Antibody Substitutions at the Surface of a DUF2948 Protein

The surface this antibody Fv covers is a lysine-rich patch of strands and an adjoining loop on a DUF2948 domain-containing protein from Alphaproteobacteria. All structures and binding effects here are inferred by computation, not observed in experiments.

Target sequence: MDIIKLHLFGKDDEDYNVLSSLIQDAAVPISEIKFELIRKQFIIVCSRYVWENKVRNKESMRVVSGVCFDNVLKVKKKNFPPKNSQHILNFLTAKRKENYVELIFSGEIIIKLEGNMISFRIDDLNKEWPTIFSPSHNLN

Starting design: VH: QVQLVESGPGRVKPSQTLSLTCTVSGDSISKEDLYWNWIRQPAGKELEWIGRINYSGSTKYNPSLKSRVTISVDRSKNEFSLTLNSVTAADTAVYFCGRDKGTDYFDYWGQGTLVTVSS VL: AIQMTQSPSTLSASVGDRVTITCRASQDVDDFLAWYQQKPGKAPKLLIYDAKKLQSGVPTRFSGSGSGTEFTLTISSLQPDDFASYYCQQYYSGVTFGRGTKVEIK

A model of the two together, with the target as the first chain:
């Protein structure tokens, strides 16, 4: 069975650890990052590597996923590329803190989401497609 | 409450190695969310950040000093240390240790220790 | 590296005066800016973080404003304890401090 669409909700530290594992090395175009202040929602659309297929010895696949963070009151960014760039960020991890969430990318880029009890939803938005490139963190 | 205390020799000869230790009391250097910093201030001059370390030994250094600086942590003694190689008169300063909560600004500082680099 | 320019370098003021100190960053630092007070022979004391947020235990006569490249520390009514040097610090990318502003008795 090679079609499993991800639909997850999370809010606690364990949930954020799961999120980090699922979106590790996800490609995030900066044009796909949006803060909806009135709705208190921070949204990213990314191309994530389907890590679950690697565990199952299946073909390397990518999928488009949406991640929505709720209860976001303010967004701050460190080392962020210029607004007009076509830069694509490489997602590393999400860390939950008492009053904020840090979204950490390669190149020391950080998006800090401030708010109380920030929750998230992650949904795969399309079917998987093949890729010839697999992210490499440990190929021993 | 939380106290940071710098210790080390007050005088170092040029070309030698400066070594300082910061002893932490009223808090634990093993806390995952805390970073332990070294900052210096030459007489009458601006503050300069040197570098930081966390509980796991992960470091970050000021690029202008990176080739000469090592920061280390000793969790069993609740201490962290600074080593600065090949010192010159320009390294004469008051050296402070500082705590940050992963924020890169410093809410607790030590009293500072003067280090003079002279023959 | 991001350079921080403070002005004035020195100012003379009397008790009760409203004092304003400015800090300019060489590039946009959002609100990643802190203010410190330092008295002679002492460590700096954190006053303001995130440009506008007052550190616990700091008197409410201290306030911060600004974002991006231009920031202001204001003391609404100067007290005898406020004669000191004041430093800004950015933490958007790396850590750099301003050269300081000395507030002296007039």
């Amino acid at each position: 069975m090679d079609i499993i669409k991800l639909h997850l909700f999370g809010k606690d530290d364990e949930d954020y650890n799961v999120l980090s594992s699922l979106i590790q090395d996800a490609a995030v175009p900066i044009s796909e990052i949006k803060f909806e202040l009135i709705r208190k929602q921070f949204i990213i659309v990314c191309s994530r590597y389907v890590w679950e297929n690697k565990v199952r010895n299946k073909e390397s696949m990518r999928v488009v996923s949406g991640v929505c963070f709720d209860n976001v009151l303010k967004v701050k960014k460190k080392n962020f590329p210029p607004k007009n760039s076509q830069h694509i960020l490489n997602f590393l991890t999400a860390k939950r803190k008492e009053n904020y969430v840090e979204l950490i990318f390669s190149g020391e880029i950080i998006i800090k989401l401030e708010g109380n009890m920030i929750s998230f939803r992650i949904d795969d938005l399309n079917k998987e497609w093949p890729t010839i490139f697999s992210p490499s963190h440990n190929l021993n | 409450q939380v106290q940071l205390v710098e210790s080390g020799p007050g005088r170092v000869k040029p070309s030698q190695t400066l070594s300082l230790t910061c002893t932490v009391s009223g808090d634990s250097i093993s806390k995952e969310d805390l970073y332990w910093n070294w900052i210096r201030q030459p007489a009458g001059k601006e503050l300069e950040w040197i570098g930081r370390i966390n509980y796991s030994g992960s470091t970050k250094y000021n690029p202008s000093l990176k080739s000469r600086v090592t920061i280390s942590v000793d969790r069993s003694k609740n201490e962290f240390s600074l080593t600065l190689n090949s010192v010159t008169a320009a390294d004469t300063a008051v050296y402070f240790c500082g705590r940050d909560k992963g924020t890169d600004y410093f809410d607790y500082w030590g009293q500072g220790t003067l280090v003079t680099v002279s023959s | 590296a991001i350079q921080m320019t403070q002005s004035p370098s020195t100012l003379s003021a009397s008790v009760g005066d409203r004092v304003t100190i400015t800090c300019r960053a060489s590039q946009d630092v959002d609100d990643f800016l802190a203010w410190y007070q330092q008295k002679p022979g002492k460590a700096p004391k954190l006053l303001i973080y995130d440009a506008k947020k007052l550190q616990s235990g700091v008197p409410t006569r201290f306030s911060g404003s600004g974002s991006g490249t231009e920031f202001t520390l204001t003391i609404s009514s100067l007290q005898p304890d406020d004669f000191a040097s004041y430093y800004c610090q950015q933490y958007y990318s790396g850590v750099t401090f301003g050269r300081g502003t000395k507030v002296e008795i007039k």

Numbering runs sequentially along each chain, not by an antibody scheme. Binder residues are marked VH or VL, and unmarked residues are the target's. Each mutant is built from and compared with the incumbent, the best design so far.

How does predicted affinity change with VH L34->Y + VH S56->A + VL F32->N + VL K52->D? Only VL F32, in CDR-L1, has lasting contact, lying against target K76, K77 and K78.

Result: Predicted affinity falls steeply. No reliable binding arrangement emerges. Losing the ring that covers the lysines' hydrocarbon stems may contribute.

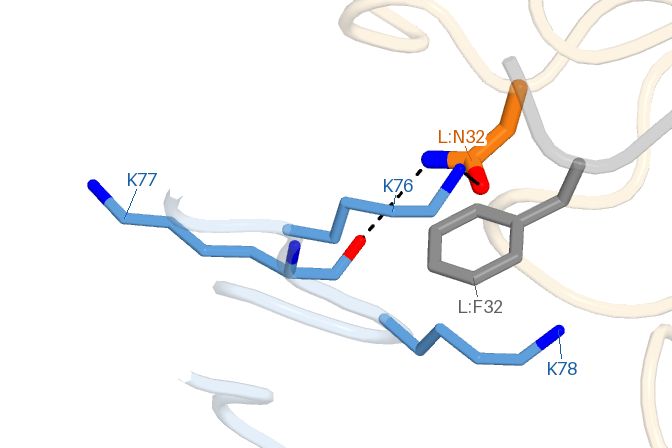
VL F32->N beside K76, K77 and K78, with the old side chain gray, the new one orange and target residues blue. Throughout, dashed lines are the polar contacts of just the one model drawn; some don't hold up in repeat predictions, and the text doesn't count them.

Does VH S30->N + VH S58->F + VL F32->N + VL S93->T sacrifice modelled binding strength? The VH serines have no regular partner, VL F32 covers the lysines, and VL S93 in CDR-L3 hydrogen-bonds to N79.

Result: Yes, much of the modelled strength is lost. The antibody cannot be placed with confidence. VL F32->N is shared with the previous mutant, making it a suspect, though it is never tested alone.

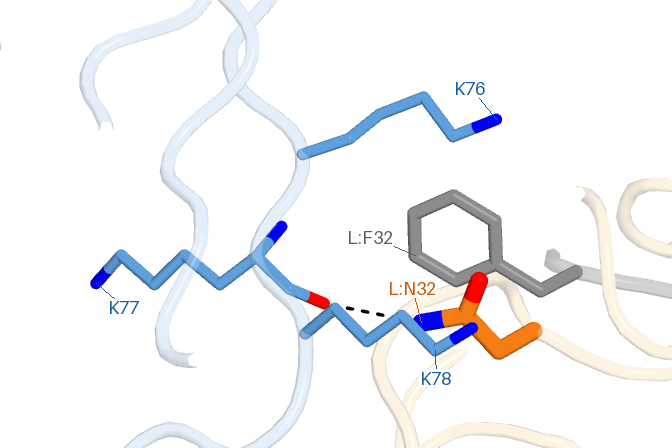
VL F32->N with target K76, K77 and K78.

Can VL D31->S + VL F32->Y + VL D50->N + VL S93->A be expected to benefit engagement? Alongside the VL F32 and VL S93 contacts, VL D31 forms salt bridges with K74 and K76, and VL D50 in CDR-L2 pairs with K76 near the like-charged E114.

Result: No, it is predicted to be highly detrimental. No dependable complex appears. Neutralizing acids that face lysines plausibly costs more than any relief near E114 returns.

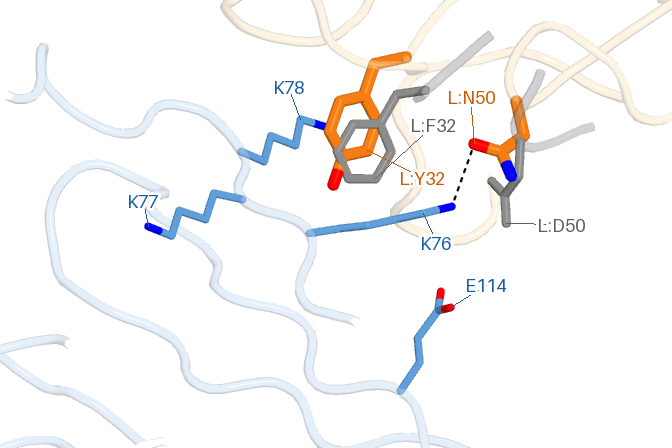
VL F32->Y and VL D50->N with target K76, K77, K78 and E114.

Is VH T103->L + VL D50->E + VL K53->H + VL Y92->D a poorer predicted binder than the incumbent? VH T103 grazes K78, VL D50 pairs with K76, and VL K53 with E114. VL Y92 rests against K78 and N79 and hydrogen-bonds to the F80 backbone.

Result: Yes, far poorer in the prediction. Its placement is uncertain. Removing the CDR-L3 ring or disturbing the CDR-L2 salt bridges could be responsible.

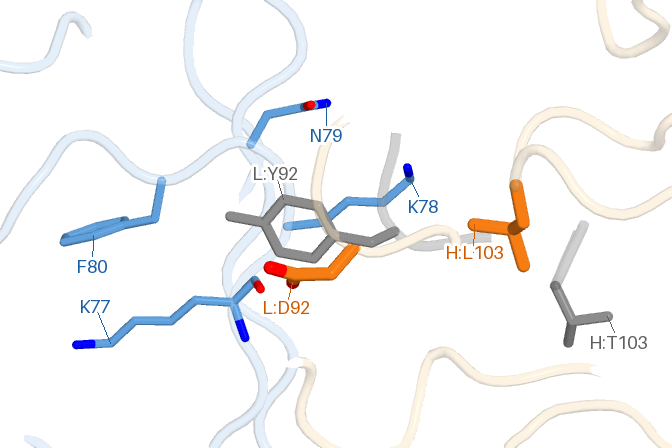
VL Y92->D and VH T103->L with target K77, K78, N79 and F80.

Is VL D31->E + VL F32->Q expected to bind less well than the incumbent? These CDR-L1 neighbors span the lysines from K74 to K78.

Result: Yes, it is expected to bind much less well. There is no trustworthy complex to inspect. Charge is conserved, so the acid's longer reach or the loss of the ring in these surroundings may be at fault.

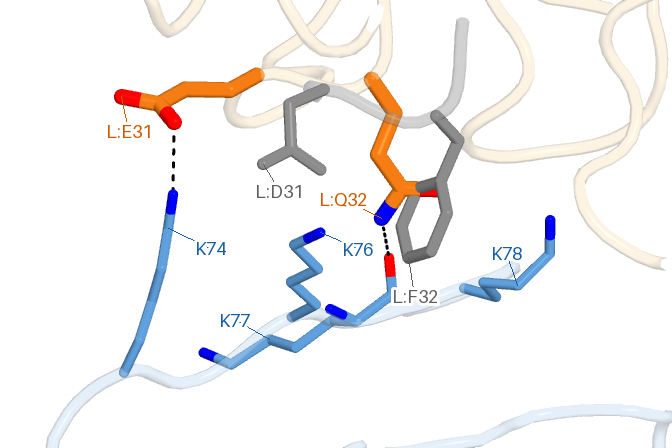
VL F32->Q and VL D31->E with target K74, K76, K77 and K78.

Is binding predicted to be better with VH G57->P + VL V29->I + VL F32->Q + VL Y91->D? The first two positions lack stable contacts, VL F32 covers the lysines, and VL Y91 in CDR-L3 hydrogen-bonds through its backbone to K78.

Result: Yes, predicted binding is better, and all four substitutions pass into the new incumbent. VL D91 keeps the backbone bond and adds salt bridges with K76 and K78. VL Q32 lies against K76 and hydrogen-bonds to the K77 backbone.

The antibody also shifts. VL D28 now pairs with K83 and VL D30 with K77, and the VH G102 backbone bonds to K112. Salt bridges from VH K60 to E108 and VL D31 to K76 disappear, as does VL Y92's packing against K78. An acid between lysines is a likely source of the gain, but it is not isolated. Compared with the previous mutant, this suggests that the value of VL Q32 depends on its neighbors.

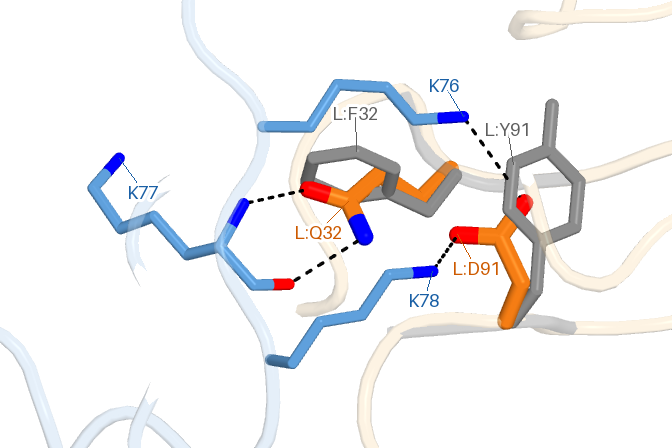
VL F32->Q and VL Y91->D with target K76, K77 and K78, the old binder laid onto the new pose.

What happens to predicted affinity with VH D33->Q + VH T103->D + VL D31->R + VL D91->W? VH D33 skims K97, E98 and Y100, and VH T103 skims K76, K78 and K112. VL D31 pairs with K74, and VL D91 with K76 and K78.

Result: Predicted affinity drops sharply. No convincing pose remains. Arginine probably repels the lysines, and tryptophan cannot replace an acid's salt bridges.

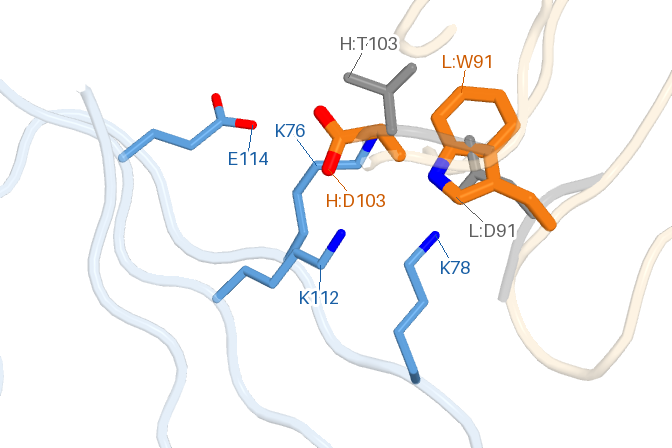
VH T103->D and VL D91->W with target K76, K78, K112 and E114, laid onto the earlier pose.

Does VH T103->D + VL Q32->W cost computed binding strength? VH T103 in CDR-H3 only brushes the lysines, while VL Q32 meets K76 and the K77 backbone.

Result: Yes, the computed cost is large. VL W32 covers K76 through K78 and keeps the backbone bond, while VH D103 merely grazes K78. The antibody shifts, recovering the starting contacts lost earlier but giving up the newer links to K112, K83 and the K77 side chain. Broader local packing may come at the price of a poorer overall fit.

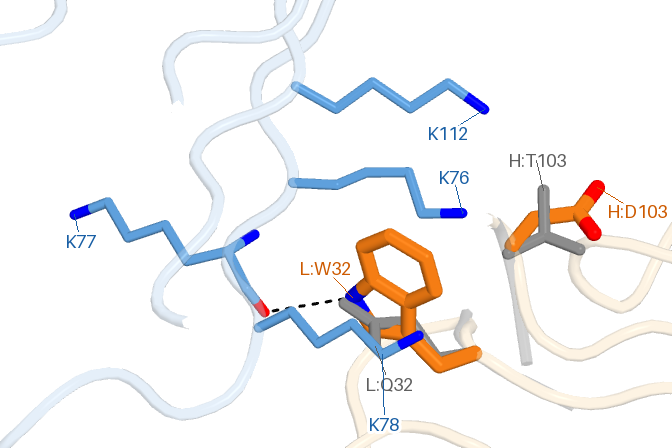
VL Q32->W and VH T103->D with target K76, K77, K78 and K112, the old binder laid onto the new pose.

Can VH G102->S + VL Y92->W be regarded as beneficial for modelled engagement? VH G102 in CDR-H3 bonds through its backbone to K112. VL Y92 lies against K77 and F80 and shares a backbone hydrogen bond with N79.

Result: Yes, it is modelled as beneficial and becomes the incumbent. Those contacts persist, VH S102 adds packing against Y100, and VL W92 adds a hydrogen bond to the F80 backbone. VL D50 also no longer sits close to E114. Both larger side chains may improve the fit, so neither gets sole credit.

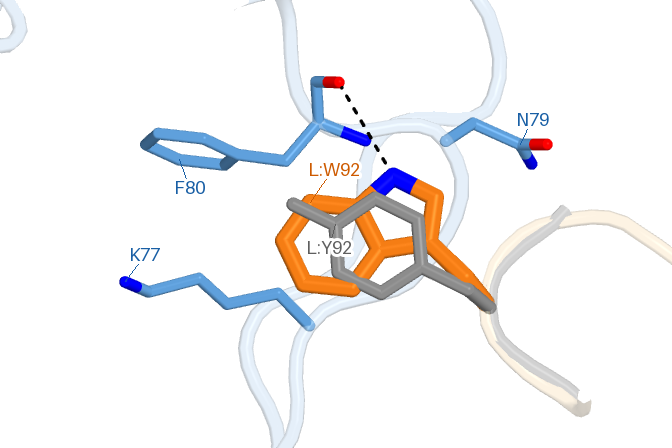
VL Y92->W with target K77, N79 and F80.

Is VH P57->G + VH K101->E + VL Q32->N + VL W92->Y a poorer modelled binder than the incumbent? VH P57 has no regular partner and VH K101 grazes K112. VL Q32 holds K76 and K77, and VL W92 meets K77, N79 and F80.

Result: Yes, a much poorer modelled binder. VL N32 bonds to K76 instead of the K77 backbone, VL Y92 keeps the tryptophan's contacts and adds K78, and VH E101 finds no partner. VH K60 regains E108, but the VH S102 bond to K112, VL D28 packing against K83 and VL D30 bridge to K77 are lost. Asparagine may be too short to hold CDR-L1 in place.

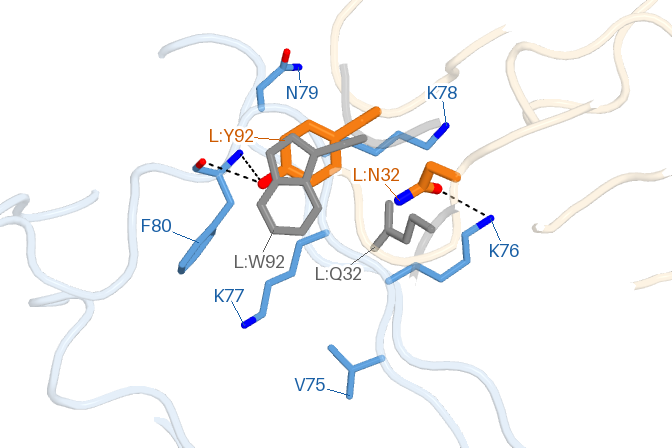
VL W92->Y and VL Q32->N with target V75 through F80.

Is VH S56->Y + VL W92->Y predicted to bind less well? VH S56 in CDR-H2 has no lasting contact, while VL W92 sits against K77 and F80.

Result: Yes, it is predicted to bind less well. VH Y56 just reaches K97, and VL Y92 keeps the packing but lacks the F80 backbone bond. That loss may matter, though either substitution could be responsible.

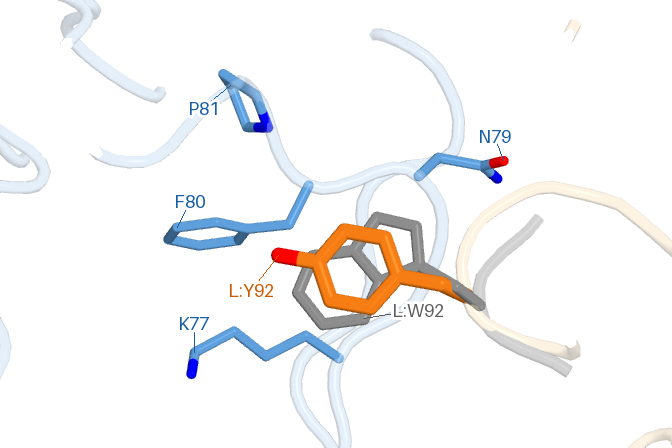
VL W92->Y with target K77, N79, F80 and P81.

Should the antibody be expected to bind better with VH S56->Y + VH Y105->G? VH S56 is unengaged, and VH Y105 in CDR-H3 lightly touches K76.

Result: No, expected binding is far worse. The complex becomes uncertain, which such faint contacts do not explain. Glycine might loosen CDR-H3, where VH D104 pairs with K78.

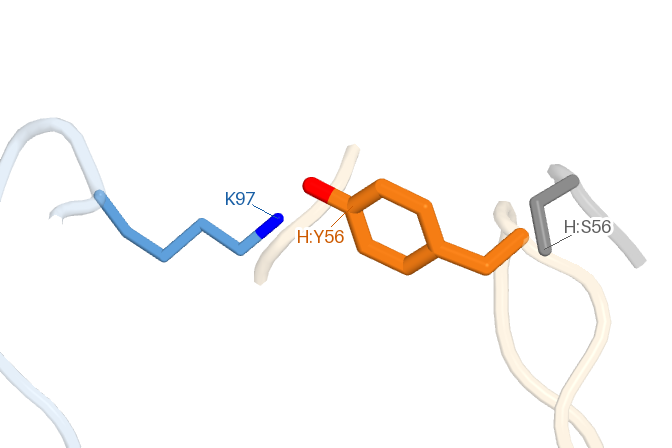
VH S56->Y with target K97, laid onto the earlier pose.

How does predicted affinity respond to VL D28->Q + VL S93->G? VL D28 leans on K83 and forms a salt bridge with it, and VL S93 hydrogen-bonds to N79.

Result: Predicted affinity holds about steady, and the incumbent stays. Both contacts fade to a light touch. These polar interactions with the target loop may be worth little in competition with water.

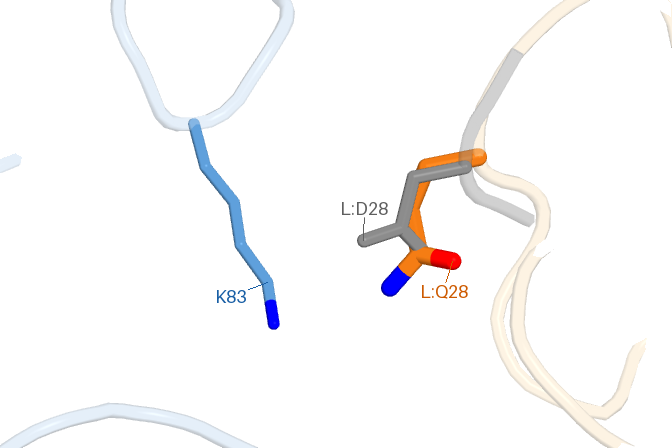
VL D28->Q with target K83.

Does VH D33->E + VH S56->Y sacrifice predicted strength? Neither residue, in CDR-H1 and CDR-H2 respectively, consistently touches the target now.

Result: Yes, predicted strength is sacrificed. VH E33 stays unengaged and VH Y56 grazes K97, so contacts offer little explanation. Every mutant carrying VH Y56 loses ground, which casts suspicion on it.

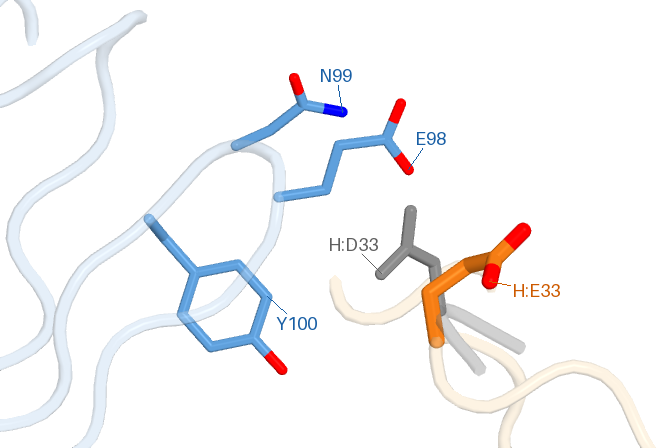
VH D33->E with target E98, N99 and Y100.

Can VL D30->Y + VL D91->Y count as beneficial for computed engagement? VL D30 pairs with K77, and VL D91 with K76 and K78.

Result: No, it is computed to be strongly detrimental. No credible pose is found. Tyrosines probably cannot make up for the lost charge pairing along the lysine strand.

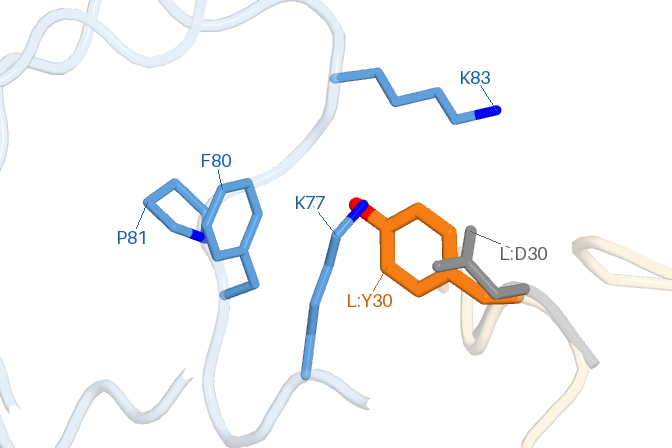
VL D30->Y with target K77, F80, P81 and K83, laid onto the earlier pose.

Is VH S102->N + VH Y105->F + VL W92->Y + VL G94->D a poorer predicted binder? VH S102 meets Y100 and K112, and VL W92 meets K77, N79 and F80. VH Y105 brushes K76, and VL G94 brushes N79.

Result: Yes, it is predicted to be poorer. VH N102 keeps the K112 bond and trades packing for hydrogen bonds to Y100 and E102, while VH F105 and VL D94 remain marginal. VL Y92 again lacks the F80 backbone bond, consistent with a preference for tryptophan.

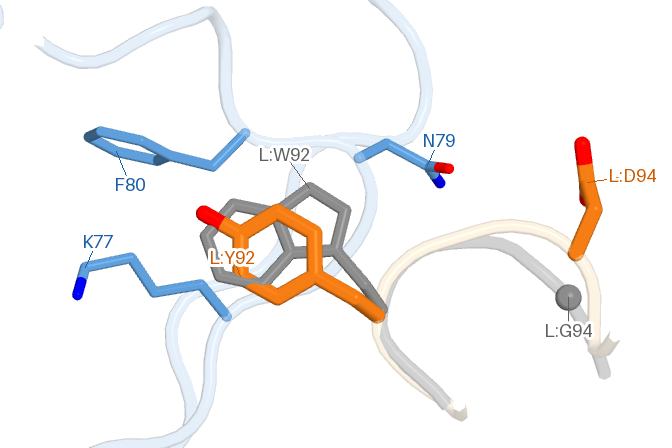
VL W92->Y and VL G94->D with target K77, N79 and F80.

The best design overall carries VH G57->P + VH G102->S + VL V29->I + VL F32->Q + VL Y91->D + VL Y92->W. It is predicted to bind far better than the start, with moderate confidence in the modelled interface.

Final design: VH: QVQLVESGPGRVKPSQTLSLTCTVSGDSISKEDLYWNWIRQPAGKELEWIGRINYSPSTKYNPSLKSRVTISVDRSKNEFSLTLNSVTAADTAVYFCGRDKSTDYFDYWGQGTLVTVSS VL: AIQMTQSPSTLSASVGDRVTITCRASQDIDDQLAWYQQKPGKAPKLLIYDAKKLQSGVPTRFSGSGSGTEFTLTISSLQPDDFASYYCQQDWSGVTFGRGTKVEIK

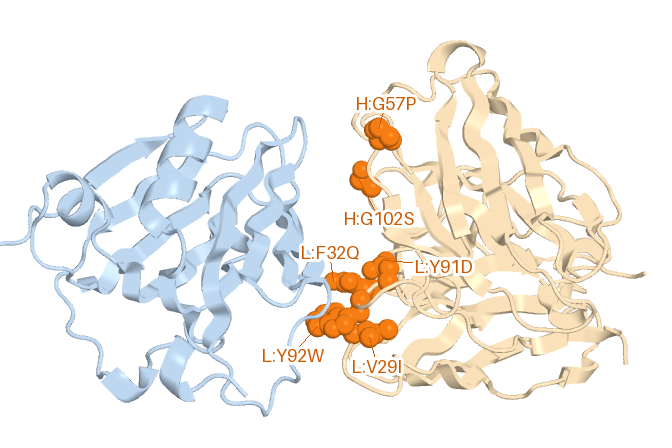
The whole final complex, with the target pale blue, the binder pale orange and side chains that differ from the start as orange spheres.

What does this target want from a binder? The predictions favor acids matched to its lysine strand: VL D31 at K74, VL D50 at K76, VL D30 at K77, VH D104 at K78, and VL D91 between K76 and K78. In that setting they favor glutamine at VL 32 to reach the K77 backbone, tryptophan at VL 92 against K77 and F80, and serine at VH 102 beside Y100 and K112. The contacts of VL D28 and VL S93 appear dispensable.

They disfavor replacing the strand-facing acids with neutral or positive side chains, as well as asparagine or tryptophan at VL 32, tyrosine at VH 56, aspartate at VH 103 and glycine at VH 105. Every mutant combines substitutions, so each of these preferences remains an inference.